# Side-chain replacements in a minibinder against a Photobacterium ATPase

Target, an ATPase from Photobacterium (possibly a single domain): MKIETLRDVLHWTREFHQYLASCLQHGVDENASERAKLLLQYLGEHEQRLVKTLKGFEKGADKNALDTWCYDYLDKNPIHHDIQCESAFSNLEPADIITEIVTLHQQLTELYRYLQSRAESTSSRELLAQMAELEKHEAMLMVHSANRFQDM

Starting minibinder, 93 residues: SKLKKQYKKVRKKLKKAADKLDLKKLKKKIKKALKKKPKGVKTDDEWRRYMFKLFTKIYKILGDMVSPDDVSDEVAEVEEIILDGFEEMAAID

Co-folded model of the target and the binder:
């Protein structure tokens, strides 16, 4: 995928969360631990919900901010991930599953903070700040909800 | 001085109380706007911009949170309402 504008970054982010949801569902099918399966099912559903959330975010965002050029900030450090669904969650215990999800969301939060630090317009900085907060708080919500399972 | 430390503690408590009240007010506004377009908001695009402004205000209040341990049940409920709002924005063409 070619990343030239902030709209492209959001599109990549939405596709990443869709892929992550698929990986979590694969983990439900393959993980031997019933407790891990329940957590993976919940996290997968939450990531699918986040995909819909990101569609709404794009529709509500300032159009000039979305069209902001960002290629020069990413050309030496392209956006990518290395998650392989077949192995990502198949053998992890619940605590490690949560840690992996939080780490991925933190990486996205840092991406948006980095882009925010480079943004020149107020509307672009606000959009990027909002995306960073969205990713951060989604991770926080997932951990909070997972703790409510009380490791039954 | 001891008085400056006490003043600083009181200011922190007042800010937390004001933030909780602001979150409660914003939560009510979002819930109402999810049921019916607010007065003066006529188009779906105007509604999306209205909702987005409310979410922005909430995120500014929540921006001081440092870790997942900072999430209370009340904060989690507000986050869920934001997610509902974004999903509704996505569903309208």
């Amino acid at each position: 995928m070619k990343i030239e504008t902030l709209r492209d970054v959001l599109h990549w982010t939405r596709e990443f969360h869709q892929y992550l949801a698929s990986c979590l569902q694969h983990g439900v099918d393959e993980n031997a631990s019933e407790r891990a399966k329940l957590l993976l099912q919940y996290l997968g559903e939450h990531e699918q919900r986040l995909v819909k959330t990101l569609k709404g975010f794009e529709k509500g965002a300032d159009k000039n901010a979305l069209d902001t050029w960002c290629y020069d900030y990413l050309d030496k450090n392209p956006i990518h991930h290395d998650i392989q669904c077949e192995s990502a969650f198949s053998n992890l215990e619940p605590a490690d599953i949560i840690t992996e999800i939080v780490t991925l969301h933190q990486q996205l939060t840092e991406l948006y903070r980095y882009l925010q630090s480079r943004a020149e317009s107020t509307s672009s900085r606000e959009l990027l700040a909002q995306m960073a907060e969205l990713e951060k708080h989604e991770a926080m919500l997932m951990v909070h909800s997972a703790n409510r399972f009380q490791d039954m | 001085s001891k008085l400056k430390k006490q003043y600083k503690k009181v200011r922190k408590k007042l800010k937390k109380a004001a933030d909780k009240l602001d979150l409660k007010k914003l939560k009510k506004k979002i819930k109402k706007a999810l049921k019916k377009k607010p007065k003066g908001v006529k188009t779906d695009d105007e509604w999306r911009r209205y909702m987005f402004k409310l979410f922005t205000k909430i995120y500014k209040i929540l921006g001081d949170m440092v870790s997942p341990d900072d999430v209370s049940d009340e904060v989690a409920e507000v986050e869920e309402i934001i997610l509902d709002g974004f999903e509704e924005m996505a569903a309208i063409d």

The site is mostly helical and spans two stretches of the target, H46 to D62 and E126 to R148. It combines nonpolar side chains (F57, L134, M140, L141) and histidines (H137, H144) with charged residues such as R49, K59, E133 and K136. The binder meets it with helices 3 and 4 and the adjoining loops. All structures and binding effects described here are computed, and would need confirming by experiment.

## Helix 4 and its neighbour F52

Against the target, L83->S makes for a much worse predicted binder. In the starting design, L83 on helix 4 rests against target R49, T53 and E138, whereas the serine variant has no reliably modelled binding position. A short, polar side chain probably cannot fill the space that leucine occupies between the two target stretches.

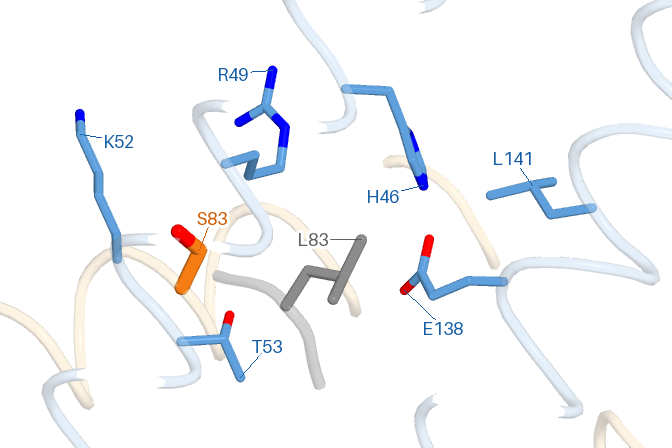
L83->S near target R49, T53 and E138, with the old side chain in gray, the new one in orange and target residues in blue. These views use one predicted model apiece and draw its polar contacts as dashes; a bond that most other predictions lack is treated as absent in the text.

Due to M89->H, the predicted interaction is severely undermined. Binder M89, late in helix 4, lies over target G56, where the lack of a side chain exposes the helix surface. Flexible methionine may follow that surface better than a rigid, polar ring, although the variant's placement is too uncertain to show this.

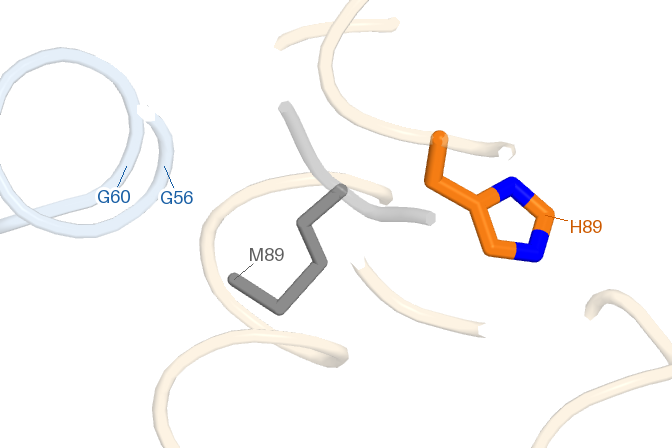
M89->H beside target G56 and G60.

When A76->I is introduced into the starting design, predicted binding is weakened. The methyl group of binder A76, on helix 4, sits against target H144. No dependable complex emerges with isoleucine, whose branched side chain may be too bulky for so close an approach.

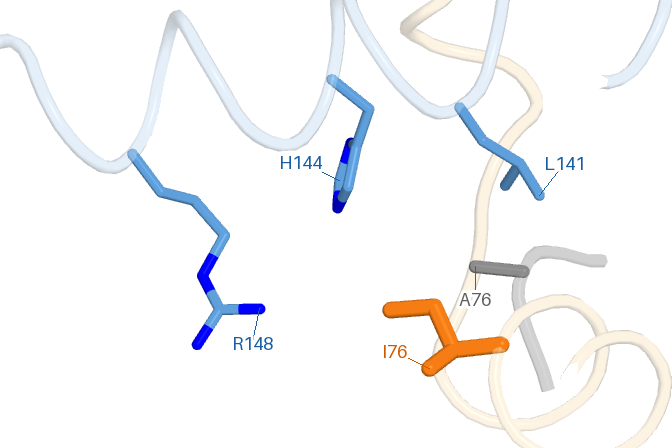
A76->I with target L141, H144 and R148.

For F52->K/F86->N, computed binding goes down. Binder F52 on helix 3 contacts target F57, G60, A61 and Q130, while binder F86 on helix 4 contacts target T53 and F57. Both aromatic partners of target F57 thus become polar, and the variant cannot be placed with confidence. Lost nonpolar packing is a plausible cause, but the two effects cannot be separated. The starting design remains the best design so far.

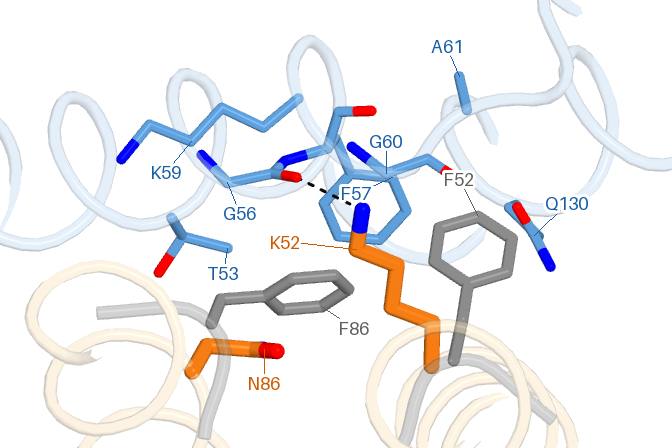
F52->K/F86->N around target T53, F57, G60, A61 and Q130.

## Helix 4 opposite target H137

When E79->L is introduced into the starting design, predicted binding improves. Binder E79 lies against target H137 and hydrogen-bonds to it. Leucine gives up that bond, keeps the packing and also reaches target L141, suggesting that this spot suits a hydrocarbon better than a carboxylate. Elsewhere, binder F86 gains contact with target L134, while binder F52 loses touch with target G60, A61 and Q130. The replacement is carried forward.

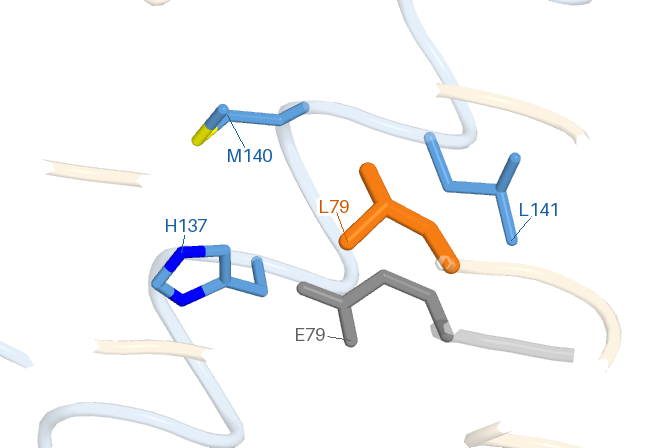
E79->L facing target H137, M140 and L141.

## The surfaces around target R49, F57 and H144

The likely result of F52->E/E87->D is much worse binding than in the best design so far. Binder F52 there touches target G56 and F57, and glutamate retains only F57. On helix 4, binder E87 lies along target R49 and K52 and forms a salt bridge with R49. The shorter aspartate keeps the bridge and adds a hydrogen bond to target T53, but loses the packing. Binder R48 also ceases to sit near the like charge of target K59. Reduced packing may outweigh these apparent gains, though neither replacement is isolated.

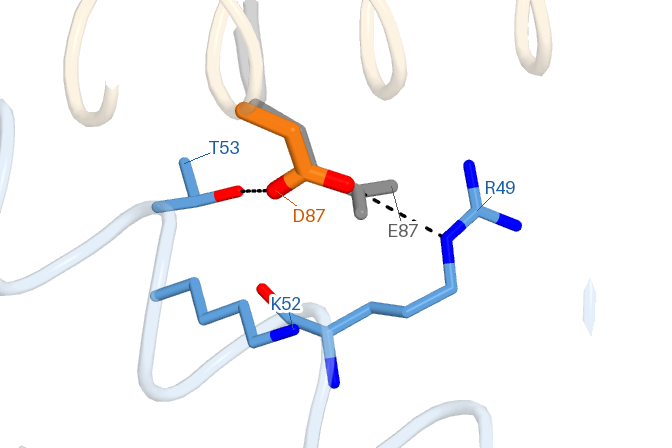
E87->D with target R49, K52 and T53.

A76->L makes for a far poorer binder in the prediction. Alanine's contact with target H144 gives way to a complex with no trustworthy arrangement. Together with the isoleucine variant, this suggests that binder position 76 has little room, even for a nonpolar side chain.

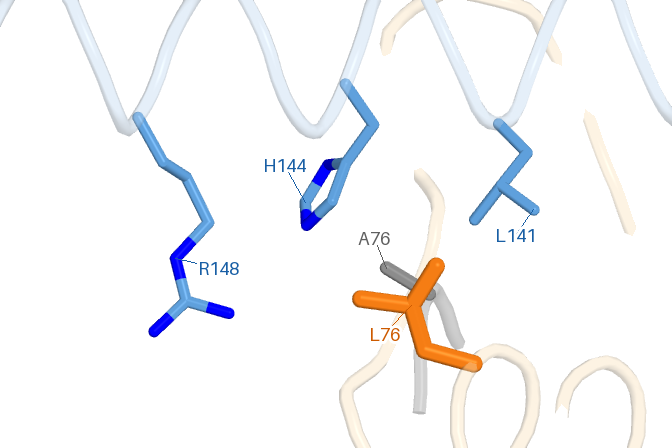
A76->L near target L141, H144 and R148.

Due to G63->S/E87->F, the modelled interaction is strongly undermined. Binder G63 on helix 3 only grazes target H137, whereas serine hydrogen-bonds to target E133, K136 and H137. Phenylalanine at binder position 87 still touches target K52 but loses both the packing and the salt bridge with target R49. That loss may outweigh the new bonds, although a cost from serine cannot be excluded. Only E79->L is retained at this stage.

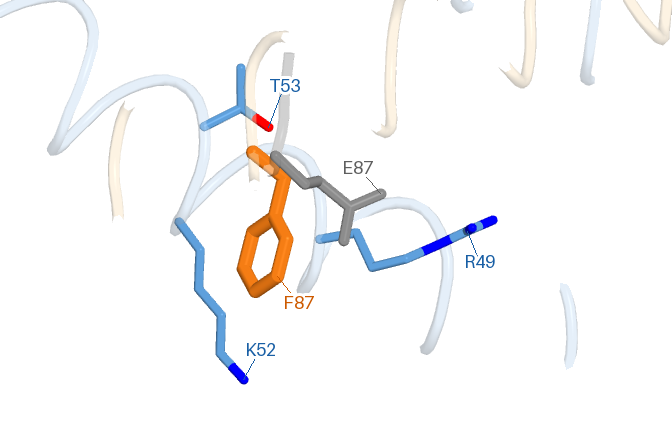
E87->F beside target R49, K52 and T53.

## The regions near target K136 and K59

When E46->D/G63->D is introduced into the best design so far, predicted binding is improved. Binder position 46, on helix 3, makes no lasting target contact with either side chain. At position 63, aspartate replaces glycine's marginal contact with a salt bridge to target K136 and a hydrogen bond to target H137, while approaching the like charge of target E133. The new charge pair is the more obvious explanation, but no variant tests it alone. Both replacements join E79->L.

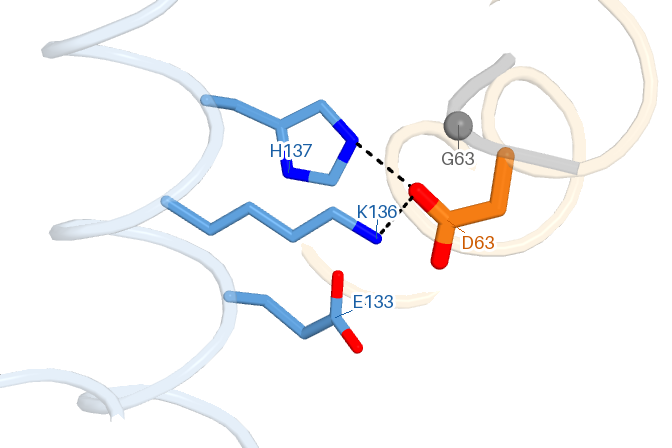
G63->D among target E133, K136 and H137.

With K60->R/A90->M, computed binding goes down sharply. Binder K60 on helix 3 leans on target E133, and arginine adds a salt bridge to that contact. At the end of helix 4, binder A90 makes a backbone hydrogen bond to target K59, which is lost as methionine settles against target G56. Binder R48 also no longer lies near target K59. Bulk at position 90 may displace the helix end, but arginine could contribute to the decline, and neither is kept.

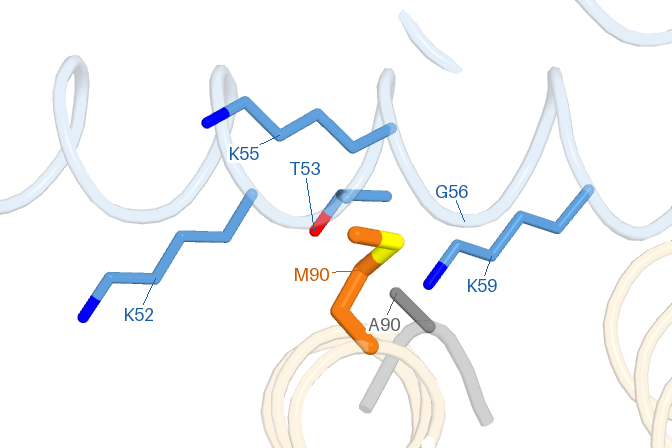
A90->M near target K55, G56 and K59.

When A90->G is introduced into the best design so far, predicted binding improves. Glycine preserves the backbone hydrogen bond to target K59. Elsewhere, binder R49 gains contact with target D62, while binder D63 loses its hydrogen bond to target H137 and binder V66 loses contact with target M140. Removing the methyl group may let the helix end settle more comfortably, though these mixed changes do not clearly explain the gain. G90 is carried forward with D46, D63 and L79.

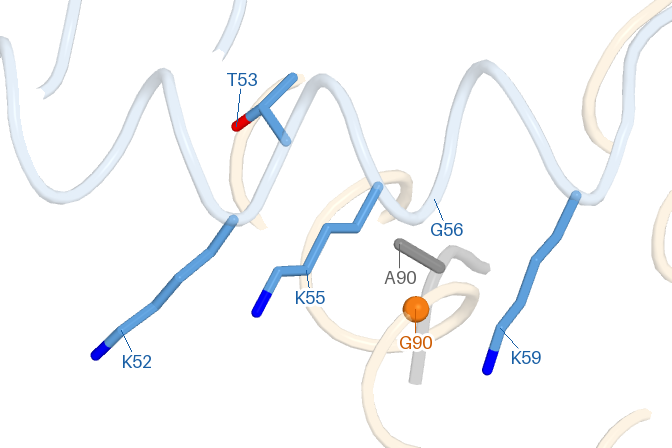
A90->G with target K55, G56 and K59.

## Helix 3 and the adjoining loop

The likely consequence of L62->Q is much worse binding. Binder L62 on helix 3 lies against target H137, and the glutamine variant has no well-defined docking position. As at binder position 79, leucine appears to suit this histidine's surroundings better than a polar side chain of similar size.

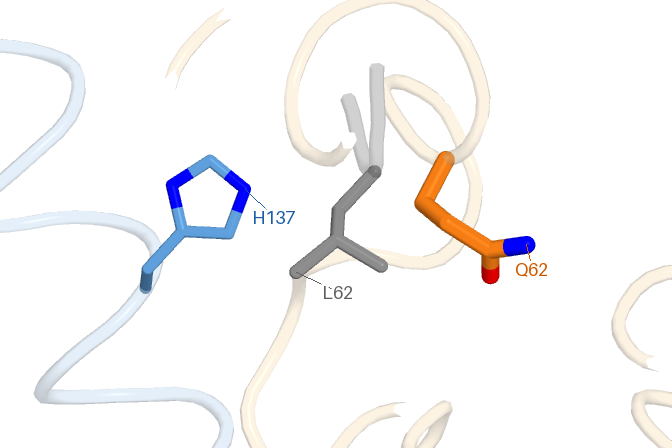
L62->Q beside target H137, with the variant laid onto the earlier design's pose.

Against the target, F52->R is predicted to make for a much worse binder. In the best design so far, binder F52 again covers target F57, G60, A61 and Q130. With arginine, the complex is too uncertain for contacts to be assigned. A flexible, charged side chain is probably a poor substitute for a flat ring on this largely nonpolar patch.

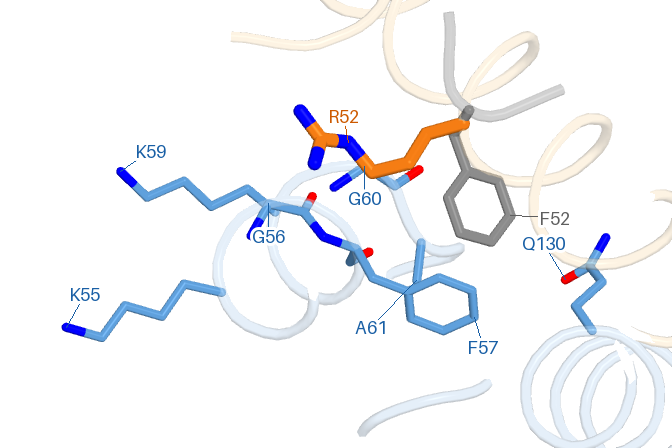
F52->R superimposed on the earlier design's pose, near target F57, G60, A61 and Q130.

Due to K60->N, the computed interaction is greatly undermined. Binder K60 now only brushes target E126 and E133, and asparagine keeps just a faint contact with E133. The contact between binder R49 and target D62 also disappears. Lysine may offer longer-range attraction to the two glutamates, but the local contacts do not account for so large a decline.

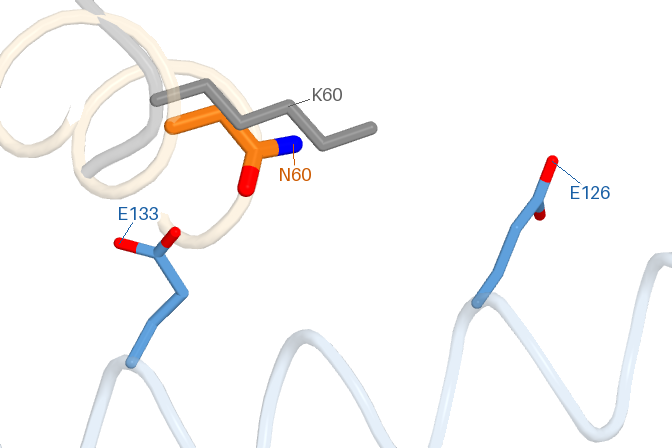
K60->N with target E126 and E133.

When F52->E alone is introduced into the best design so far, predicted binding is greatly weakened. The ring that covers target F57, G60, A61 and Q130 is removed, and no reliable binding arrangement remains. Since both charges fare badly as single replacements, loss of the nonpolar ring is a likelier cause than the sign of the charge. This also fits both earlier double variants involving position 52.

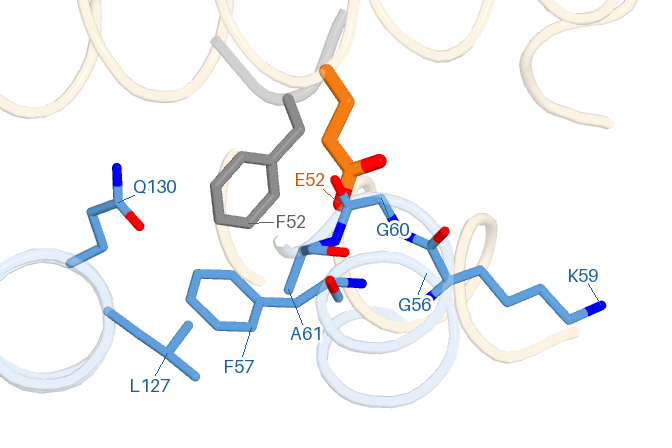
F52->E overlaid on the earlier design's pose, with target F57, G60, A61 and Q130.

For P68->N, expected binding goes down. Binder P68, in the loop between helices 3 and 4, rests on target M140. Asparagine only skims target K136 and M140, although binder R48 gains contact with target G60. Proline probably supplies both a nonpolar surface and a restraint on the loop, and it is retained.

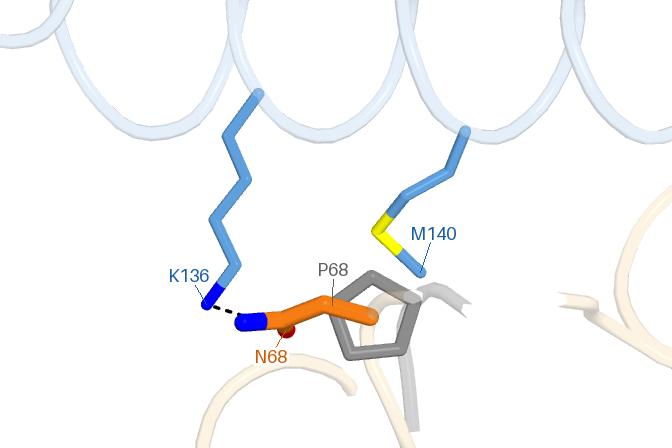
P68->N near target K136 and M140.

## The whole interface

The best design overall carries E46->D/G63->D/E79->L/A90->G and is predicted to bind far better than the starting design.

Final sequence: SKLKKQYKKVRKKLKKAADKLDLKKLKKKIKKALKKKPKGVKTDDDWRRYMFKLFTKIYKILDDMVSPDDVSDEVAEVLEIILDGFEEMGAID

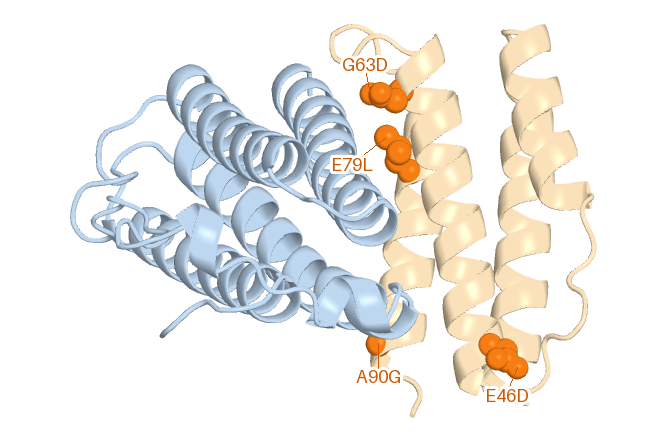
The final complex, with the target in pale blue, the binder in pale orange and the side chains that differ from the start as orange spheres.

The predictions favor a nonpolar interface built on binder F52 against target F57, L62 and L79 around target H137, L83 beside target T53 and L141, and M89 over target G56. Binder P68 extends this packing to target M140. Binder F86 also belongs to this surface, although it is never varied alone. Small residues are preferred at two binder positions: alanine at 76, facing target H144, and glycine at 90, whose backbone bonds to target K59.

Around this packing, the favored design pairs charges: binder E80 and D84 with target R49, binder D93 with target K59, and binder R49 with target D62, none of them tested directly. Binder D63 pairs with target K136 and, like E87, is supported only by double variants. Lysine is preferred to asparagine at binder position 60, despite its slight contacts.

The predictions argue against charge at binder position 52, polar replacements at 62, 68, 83 and 89, and bulk at 76 and possibly 90. They also caution against choosing a variant for an extra hydrogen bond or salt bridge when it gives up established contacts elsewhere.